Antibody substitutions against an Lrp/AsnC family transcriptional regulator

The target, an Lrp/AsnC family transcriptional regulator: MVNGYILVKTSAGTALRVLGEIKKIEQVTKACAVAGLYDIIVEFSVERVEDTAKLIVDKIHAIEGVTDTQTFICVSS

The starting antibody Fv (each chain numbered sequentially; HC marks heavy-chain residues, LC marks light-chain residues, and unmarked residues are the target's): VH: QVQLVQSGAEVRKPGASVKVSCKASGDSFSNYIISWVRQAPGQGLEWMGSILPIYGMTAYAQKFQGRVTITADESTSTAYMELSSLRSEDTAIYYCARDSDPGAGLGSWGKGTLVTVSS VL: DIQMTQSPSTLSASIGDRVTITCRASEGISKFLAWYQQKPGKAPKLLIYKASNLQSGAPSRFSGSGSGTDFTLTISSLQPDDFATYYCQQDYKDSATFGGGTKLEIK

Co-folded model of the target and the binder:
């Protein structure tokens, strides 16, 4: 299992809907709205980084209102 | 299918506050956006605000910002809307409603709660 | 907040007529547009979501179209049960504003 985090920027005034969409992604273990440079922090777990982490990032980018993401992969548990 | 059961009619004087409840039954509560919509007599529908209970995230209509507070209690599957500094123009039916999926409109509605503001 | 302009405000029509109601958003909302029917003394009822998807249980004579800023609700053959008030709503932004409504009356 590989854990990671995705920081998500949303268009102004769309964060509630975007957060609702993110919760539907199977590999997402936690998500919360934050104050700062980004709007949402997403925690995820996958078995293989290159295949599944990219699919999660692609699913998040497909949500209308998502403008940017930045992905962090945990190198130690 | 979810059923939304709202608290009973309220009468208030100007300047008071009112808190309306909306209990969800039959489905999961925390993962669905709950919205509050009011309708004054003979008038259209007016969105007041929404909450996603699992994350406690809210959004409010600019008109009501500072007067409305929307909360949720996951343990009782109940959402609340509190409107303060009441005026006579706040007399309306207050509905709670729930989506089935984000961006898919409001598929389930409570029966409404009449709030009357009179001196 | 996004302004939703609905027209006409009142529409008179006869049973069997094809009826079209329009809704215009003050800025682009993609396809995040819902249509509701409301009868006197009742809560609103969802008919169409995401501009063109018919809600389960809604009559097939109802259809929706549009994207961006201009949207329509069409009733292909008006029935007695269809005399009601219709509202559009955008839910692209979290501030999910409604249109002013269209009252559909029997001619």
């Amino acid at each position: 299992m590989v854990n990671g985090y995705i920081l998500v920027k949303t268009s102004a005034g769309t964060a509630l809907r975007v957060l609702g969409e993110i919760k539907k992604i199977e590999q997402v273990t936690k998500a919360c709205a934050v104050a700062g440079l980004y709007d949402i922090i997403v925690e995820f777990s996958v078995e293989r980084v290159e295949d599944t982490a990219k699919l999660i990032v692609d699913k998040i980018h497909a949500i209308e209102g998502v403008t940017d993401t930045q992905t962090f992969i945990c190198v130690s548990s | 299918q979810v059923q939304l059961v709202q608290s009973g009619a309220e009468v208030r004087k100007p300047g008071a506050s009112v808190k309306v409840s909306c209990k969800a039954s039959g489905d999961s509560f925390s993962n669905y956006i709950i919205s509050w919509v009011r309708q004054a007599p003979g008038q259209g529908l007016e969105w007041m605000g929404s909450i996603l209970p699992i994350y406690g995230m809210t959004a409010y209509a600019q008109k009501f910002q500072g007067r409305v507070t929307i909360t949720a209690d996951e343990s009782t599957s109940t959402a609340y809307m509190e409107l303060s500094s009441l005026r006579s123009e706040d007399t309306a039916i207050y509905y709670c409603a729930r989506d089935s999926d984000p961006g898919a409109g409001l598929g389930s509605w409570g029966k409404g709660t009449l709030v009357t503001v009179s001196s | 907040d996004i302004q939703m302009t609905q027209s006409p405000s009142t529409l008179s029509a006869s049973i069997g007529d094809r009826v079209t109601i329009t809704c215009r958003a003050s800025e682009g909302i993609s396809k995040f547009l819902a249509w509701y029917q409301q009868k006197p003394g009742k809560a609103p009822k969802l008919l169409i979501y995401k501009a063109s998807n018919l809600q389960s249980g809604a009559p097939s004579r109802f259809s929706g179209s549009g994207s961006g800023t201009d949207f329509t609700l069409t009733i292909s053959s008006l029935q007695p049960d269809d005399f009601a008030t219709y509202y559009c709503q955008q839910d692209y932004k979290d501030s999910a504003t409604f249109g002013g409504g269209t009252k559909l009356e029997i001619k």

Nothing here has been measured: all structures and effects on binding are computed predictions.

1. This step tries HC Tyr32 to His, HC Asp101 to Tyr, LC Phe32 to Leu and LC Asp91 to Trp; predicted binding rises. HC Asp101 had a salt bridge to Lys24 but sat near the like-charged Glu21. Tyrosine gives up the bridge and may relieve that repulsion, while HC His32 gains a hydrogen bond to Lys24. LC Trp91 rests against Arg17, which aspartate only grazed, and adds a backbone hydrogen bond. LC Leu32 keeps contact with Arg17 and Glu64. All four substitutions enter the running best and share the credit.

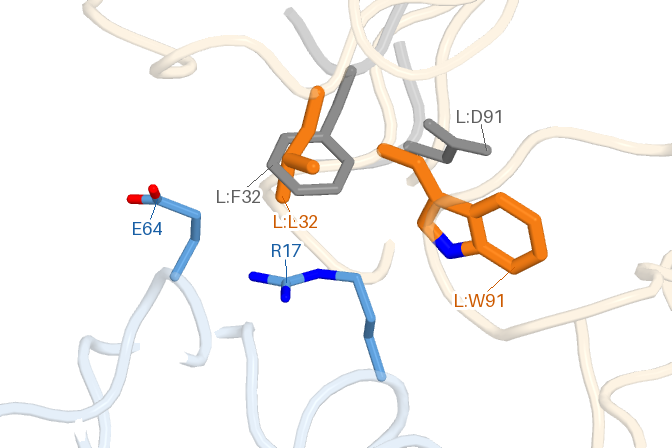
LC Phe32 to Leu and LC Asp91 to Trp beside Arg17 and Glu64, with old side chains gray, new ones orange and target residues blue. The close-ups each come from a single predicted structure, whose polar contacts are dashed; the discussion ignores those that don't recur across predictions.

2. With HC Pro102 to Asp and LC Asp94 to Trp introduced, predicted affinity falls sharply. The variant cannot be placed reliably, so only the old contacts offer clues. HC Pro102 lay against Gly20, Glu21 and Lys24, and LC Asp94 hydrogen-bonded to the backbone of Ala15, Leu16 and Arg17. Those three residues begin a helix, where exposed amides suit a carboxylate; tryptophan probably cannot fill that role.

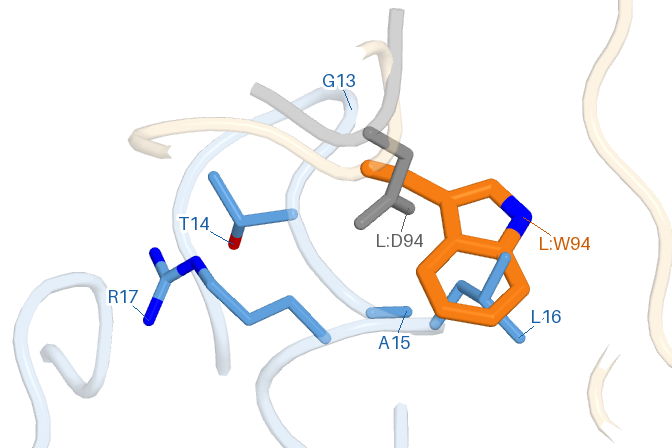
LC Asp94 to Trp, superposed on the earlier pose beside Gly13 through Arg17.

3. In the variant with HC Ala59 to Leu, LC Leu32 to Asp, LC Lys93 to Tyr and LC Asp94 to Tyr, the modelled interaction weakens. The antibody adopts a different pose. LC positions 93 and 94 leave the Ala12 to Arg17 stretch for a surface including Val49, Lys54 and Asp58. HC Leu59 meets Phe72, and LC Asp32 lands near the like-charged Asp68. Losing the helix-end hydrogen bonds may release the original site.

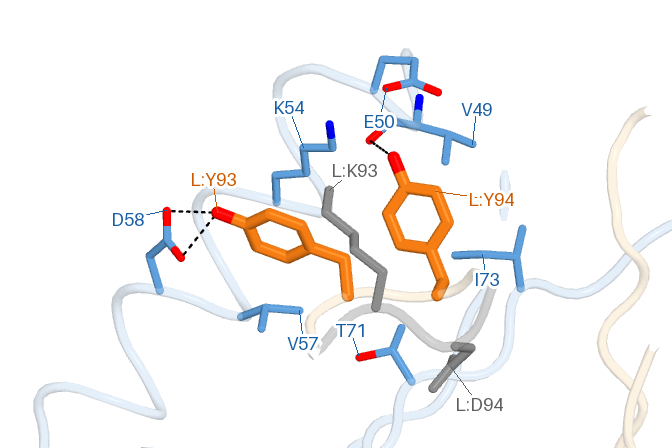
LC Lys93 to Tyr and LC Asp94 to Tyr near Val49, Lys54 and Asp58, with the old binder superposed on the new pose.

4. For LC Tyr92 to Gln with LC Asp94 to Met, the predicted binding outlook is strongly negative. No dependable pose emerges. LC Tyr92 had hydrogen-bonded to Ser11 and touched Thr14, Glu64 and Gly65. Glutamine lacks its broad ring, and methionine lacks aspartate's hydrogen-bonding carboxylate, so either loss could matter.

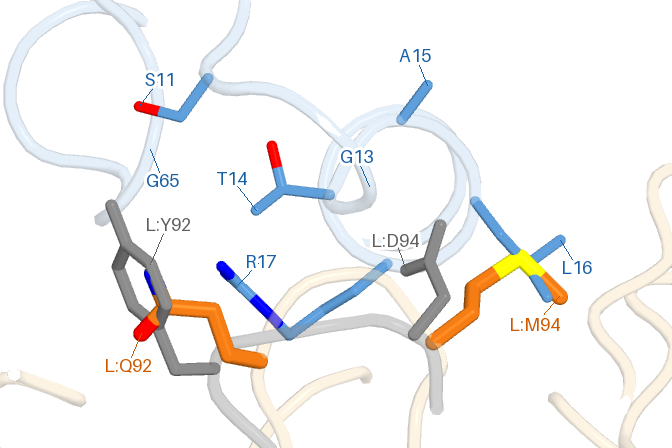
LC Tyr92 to Gln and LC Asp94 to Met, superposed on the earlier pose near Ser11, Gly13 through Arg17, and Gly65.

5. Given HC Leu52 to Phe, HC Ala59 to Leu, HC Pro102 to Glu and LC Tyr92 to Asp, the antibody is expected to bind much less strongly. Its placement is uncertain. The new acids replace residues that touched Glu21 and Glu64, making charge repulsion a plausible contributor.

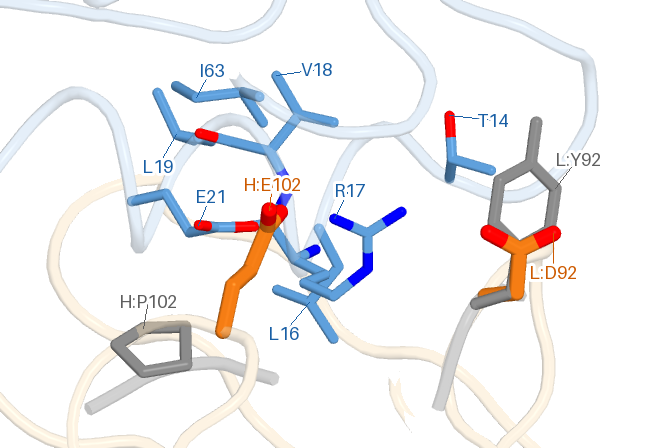
LC Tyr92 to Asp and HC Pro102 to Glu, superposed on the earlier pose near Thr14, Arg17 and Glu21.

6. This step tries HC Ile54 to Leu and HC Pro102 to Leu; predicted binding drops. HC Leu54 meets Lys23 more fully, but HC Leu102 loses proline's seat on the helix. Lys24 trades HC His32 for HC Asp99 and HC Ser100. Proline's compact, rigid ring may both shape the loop and fit over Gly20.

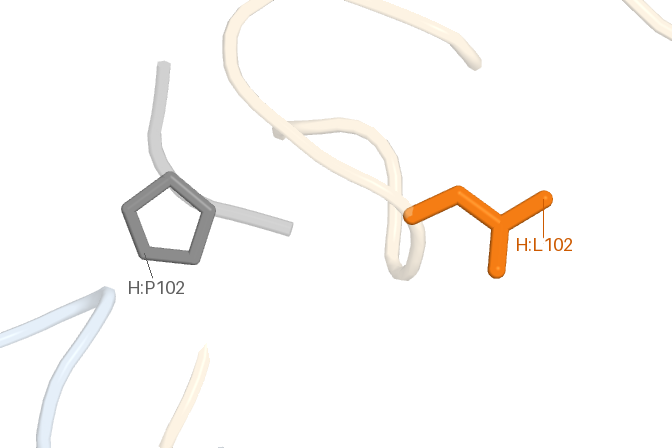
HC Pro102 to Leu, with the old binder superposed on the new pose and no target residue near enough to draw.

7. With HC Ile54 to Phe and HC Tyr55 to Ala introduced, predicted affinity rises greatly. HC Ile54 only brushed Lys23, whereas phenylalanine lies against both Leu19 and Lys23. HC Ala55 gives up tyrosine's hydrogen bond to the Ala31 backbone and most of its packing, while HC Leu52 gains Gly20. An aromatic ring seems better placed at HC position 54, where leucine and the lysine's hydrocarbon stem offer a nonpolar surface. The pair joins the running best.

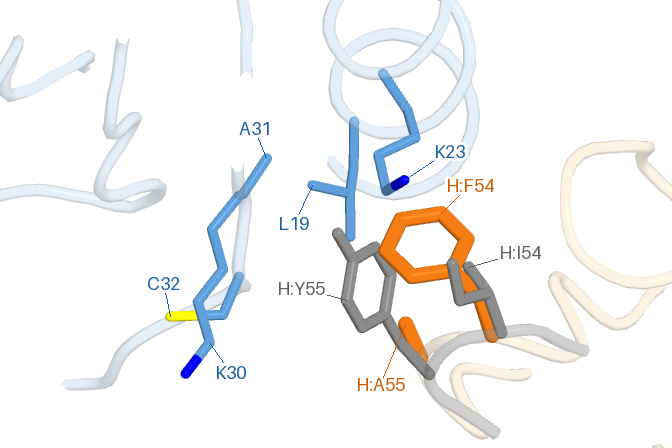
HC Ile54 to Phe and HC Tyr55 to Ala near Leu19, Lys23 and Ala31.

8. In the variant with HC Pro102 to Asp and LC Leu32 to Phe, the modelled interaction is much weaker. LC Phe32 still meets Arg17 and Glu64, but HC Asp102 finds no lasting partner. Hydrogen bonds to Lys24 and Ser11 disappear, and HC Phe54 leaves Leu19. As in step 6, losing proline is the likelier cause, though it is not isolated.

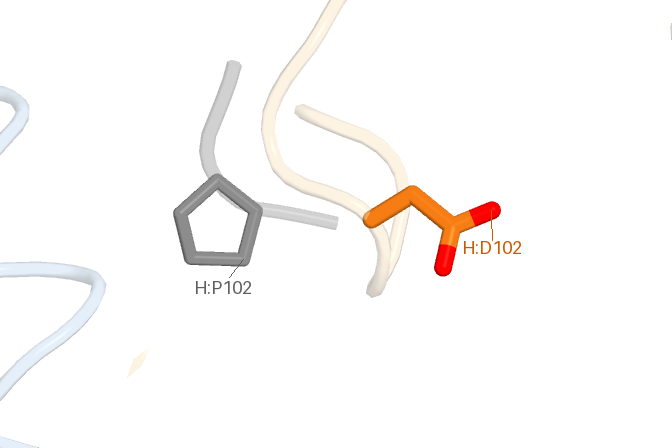
HC Pro102 to Asp, with the old binder superposed on the new pose and no target residue within drawing range.

9. For HC Phe54 to Ile, HC Met57 to Ile and LC Leu32 to Phe, the computed binding outlook is strongly negative. HC position 54 loses Leu19. HC Met57 had spanned Ala15, Leu16 and Ala33, but isoleucine reaches only Leu16, probably because it is shorter and branched. LC position 32 keeps its partners, although LC Tyr92 loses Ser11 and Glu64.

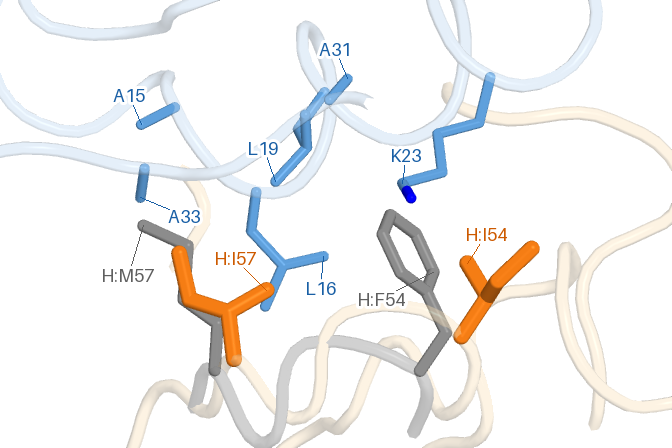
HC Met57 to Ile and HC Phe54 to Ile near Ala15, Leu16, Leu19, Lys23 and Ala33.

10. Given HC Ile33 to Phe, HC Phe54 to Trp, HC Thr58 to Ser and LC Tyr92 to Asn, the antibody is expected to bind far less strongly. With no trustworthy pose, the cause is unclear. Added bulk may crowd Leu16 and Leu19, while asparagine probably cannot cover tyrosine's footprint.

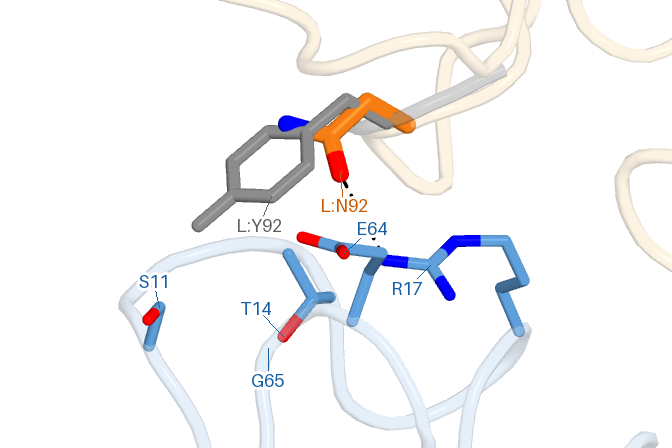
LC Tyr92 to Asn near Ser11, Thr14, Arg17, Glu64 and Gly65.

11. This step tries HC Phe54 to Met and LC Tyr92 to Gln; predicted binding drops steeply. HC Met54 keeps Lys23 but loses Leu19. LC Gln92 retains only the backbone hydrogen bond to Arg17, which needs no particular side chain. Flexible chains seem to be poor stand-ins for these two rings.

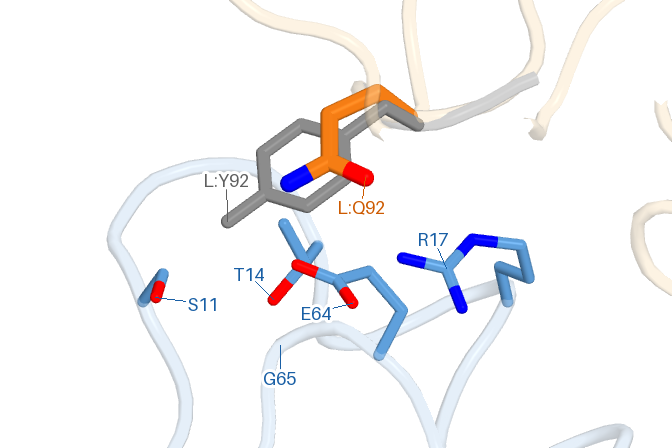
LC Tyr92 to Gln near Ser11, Thr14, Arg17, Glu64 and Gly65.

12. With HC Phe54 to Met, LC Leu32 to Arg and LC Asp94 to Met introduced, predicted affinity falls sharply. No convincing arrangement appears. The helix-end carboxylate is gone again, and arginine replaces a residue touching the positive Arg17; either might contribute.

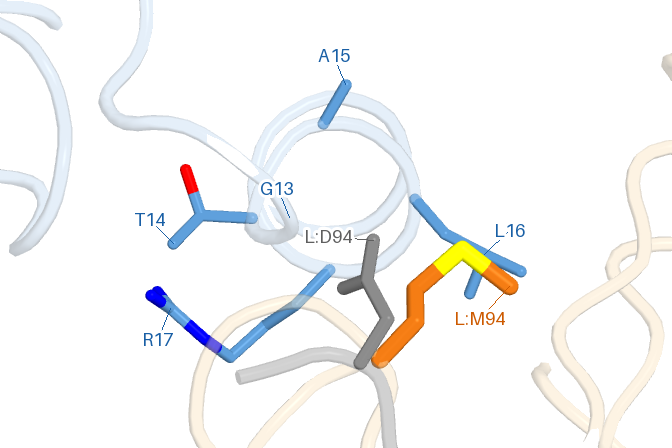
LC Asp94 to Met, superposed on the earlier pose beside Gly13 through Arg17.

13. In the variant with HC Asn31 to Asp, HC Leu106 to Phe and LC Ser30 to Thr, the modelled interaction strengthens. HC Asn31 only skimmed Lys23 and Lys24, whereas aspartate forms a salt bridge and a backbone hydrogen bond with Lys24. LC Thr30 still touches Glu64 but loses serine's hydrogen bond, and HC position 106 has no stable contact before or after. Charge pairing is the likeliest explanation, and all three substitutions pass into the running best.

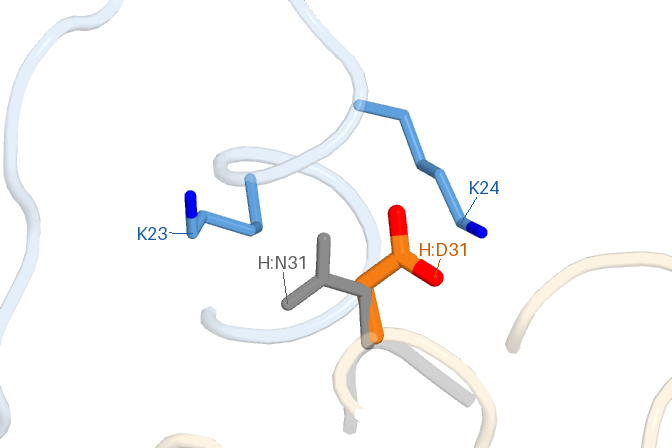
HC Asn31 to Asp beside Lys23 and Lys24.

14. For HC Leu52 to Phe with LC Tyr92 to Arg, the predicted binding outlook is negative. HC Phe52 adds Lys23, and LC Arg92 forms a salt bridge with Glu64 but loses Ser11, Thr14 and Gly65. The HC Asp31 bridge moves to Lys23, HC His32 releases Lys24, and HC Phe54 leaves Leu19. The new contacts apparently do not repay these losses.

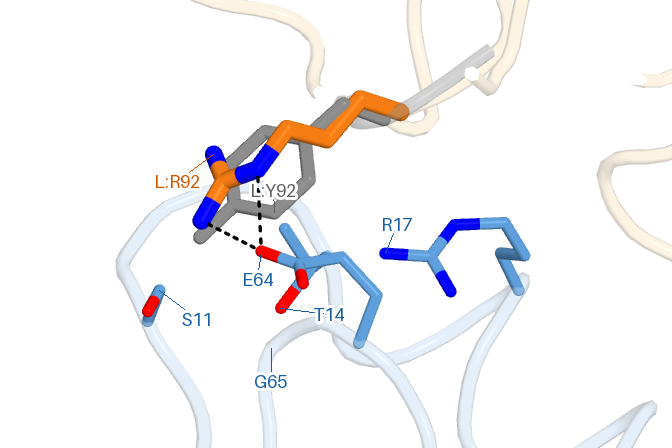
LC Tyr92 to Arg near Ser11, Thr14, Arg17, Glu64 and Gly65.

15. Given HC Leu52 to Phe, HC Tyr101 to Glu and LC Tyr92 to Leu, the antibody is expected to bind much less strongly. HC Phe52 again reaches Lys23, but LC Leu92 keeps only its backbone bond to Arg17. HC Glu101 loses tyrosine's contacts with Glu21 and Lys24, perhaps repelled by Glu21. Lys24 also loses its salt bridge to HC Asp31 and its hydrogen bond to HC His32.

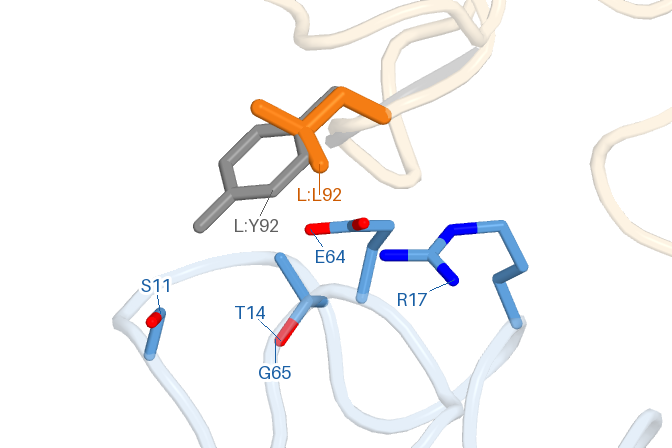
LC Tyr92 to Leu near Ser11, Thr14, Arg17, Glu64 and Gly65.

16. This step tries HC His32 to Tyr, HC Phe54 to Ile and HC Met57 to Ala; predicted binding drops. HC Tyr32 loses the Lys24 hydrogen bond, HC Ile54 loses Leu19, and HC Ala57 only grazes Leu16 and Leu19. As in step 9, shorter side chains seem to leave the nonpolar patch poorly covered.

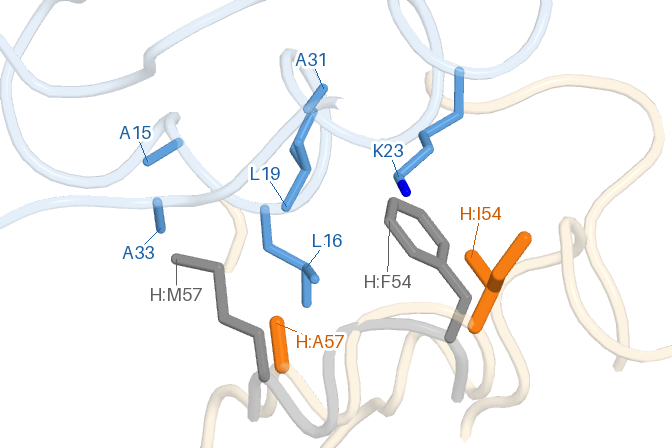
HC Met57 to Ala and HC Phe54 to Ile near Ala15, Leu16, Leu19, Lys23 and Ala33.

17. With HC Phe54 to Trp and LC Tyr92 to Ser introduced, predicted affinity falls greatly. HC Trp54 keeps Leu19 and Lys23 and extends to Val28, Lys30 and Ala31. LC Ser92 retains only the Arg17 backbone bond, and HC His32 lets go of Lys24. Tryptophan's wider reach does not appear to compensate.

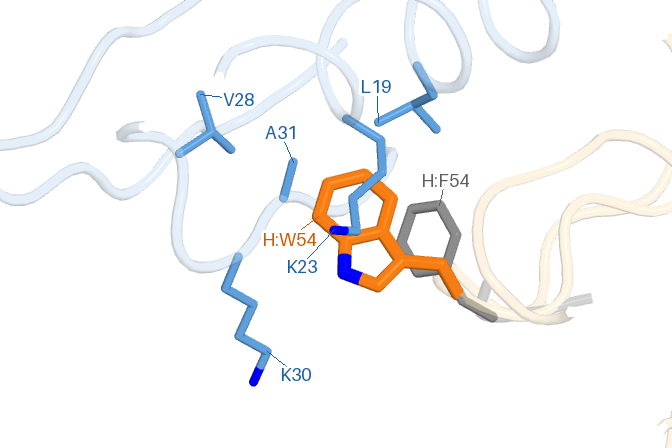
HC Phe54 to Trp near Leu19, Lys23, Val28, Lys30 and Ala31.

The best design overall combines steps 1, 7 and 13, has a confidently modelled interface and is predicted to bind far better than the start: VH: QVQLVQSGAEVRKPGASVKVSCKASGDSFSDHIISWVRQAPGQGLEWMGSILPFAGMTAYAQKFQGRVTITADESTSTAYMELSSLRSEDTAIYYCARDSYPGAGFGSWGKGTLVTVSS VL: DIQMTQSPSTLSASIGDRVTITCRASEGITKLLAWYQQKPGKAPKLLIYKASNLQSGAPSRFSGSGSGTDFTLTISSLQPDDFATYYCQQWYKDSATFGGGTKLEIK

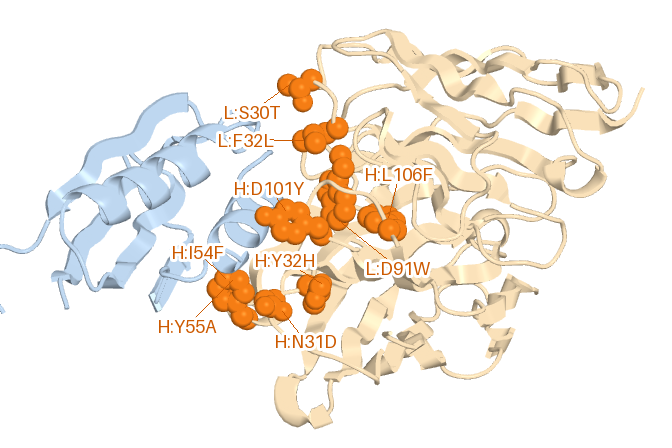
The whole final complex, with the target pale blue, the binder pale orange and side chains that differ from the start as orange spheres.

The predictions favor a binder that follows the target's helix from Ala15 to Lys24. At its start, they favor a carboxylate at LC Asp94 for the exposed backbone and a hydrogen-bonding ring at LC Tyr92 for Ser11, Thr14, Glu64 and Gly65, with LC Trp91 and LC Leu32 beside Arg17. Along its side, they favor nonpolar packing: aliphatic HC Ile33 and HC Leu52, aromatic HC Phe54 beside small HC Ala55, long HC Met57 and compact HC Pro102. At Lys24, they favor acidic HC Asp31, hydrogen-bonding HC His32 and neutral HC Tyr101.

The predictions disfavor acids near Glu21, shorter side chains at HC positions 54 and 57, and every tested replacement of LC Asp94, LC Tyr92 or HC Pro102. Because substitutions always come in groups here, each single-position preference remains an inference.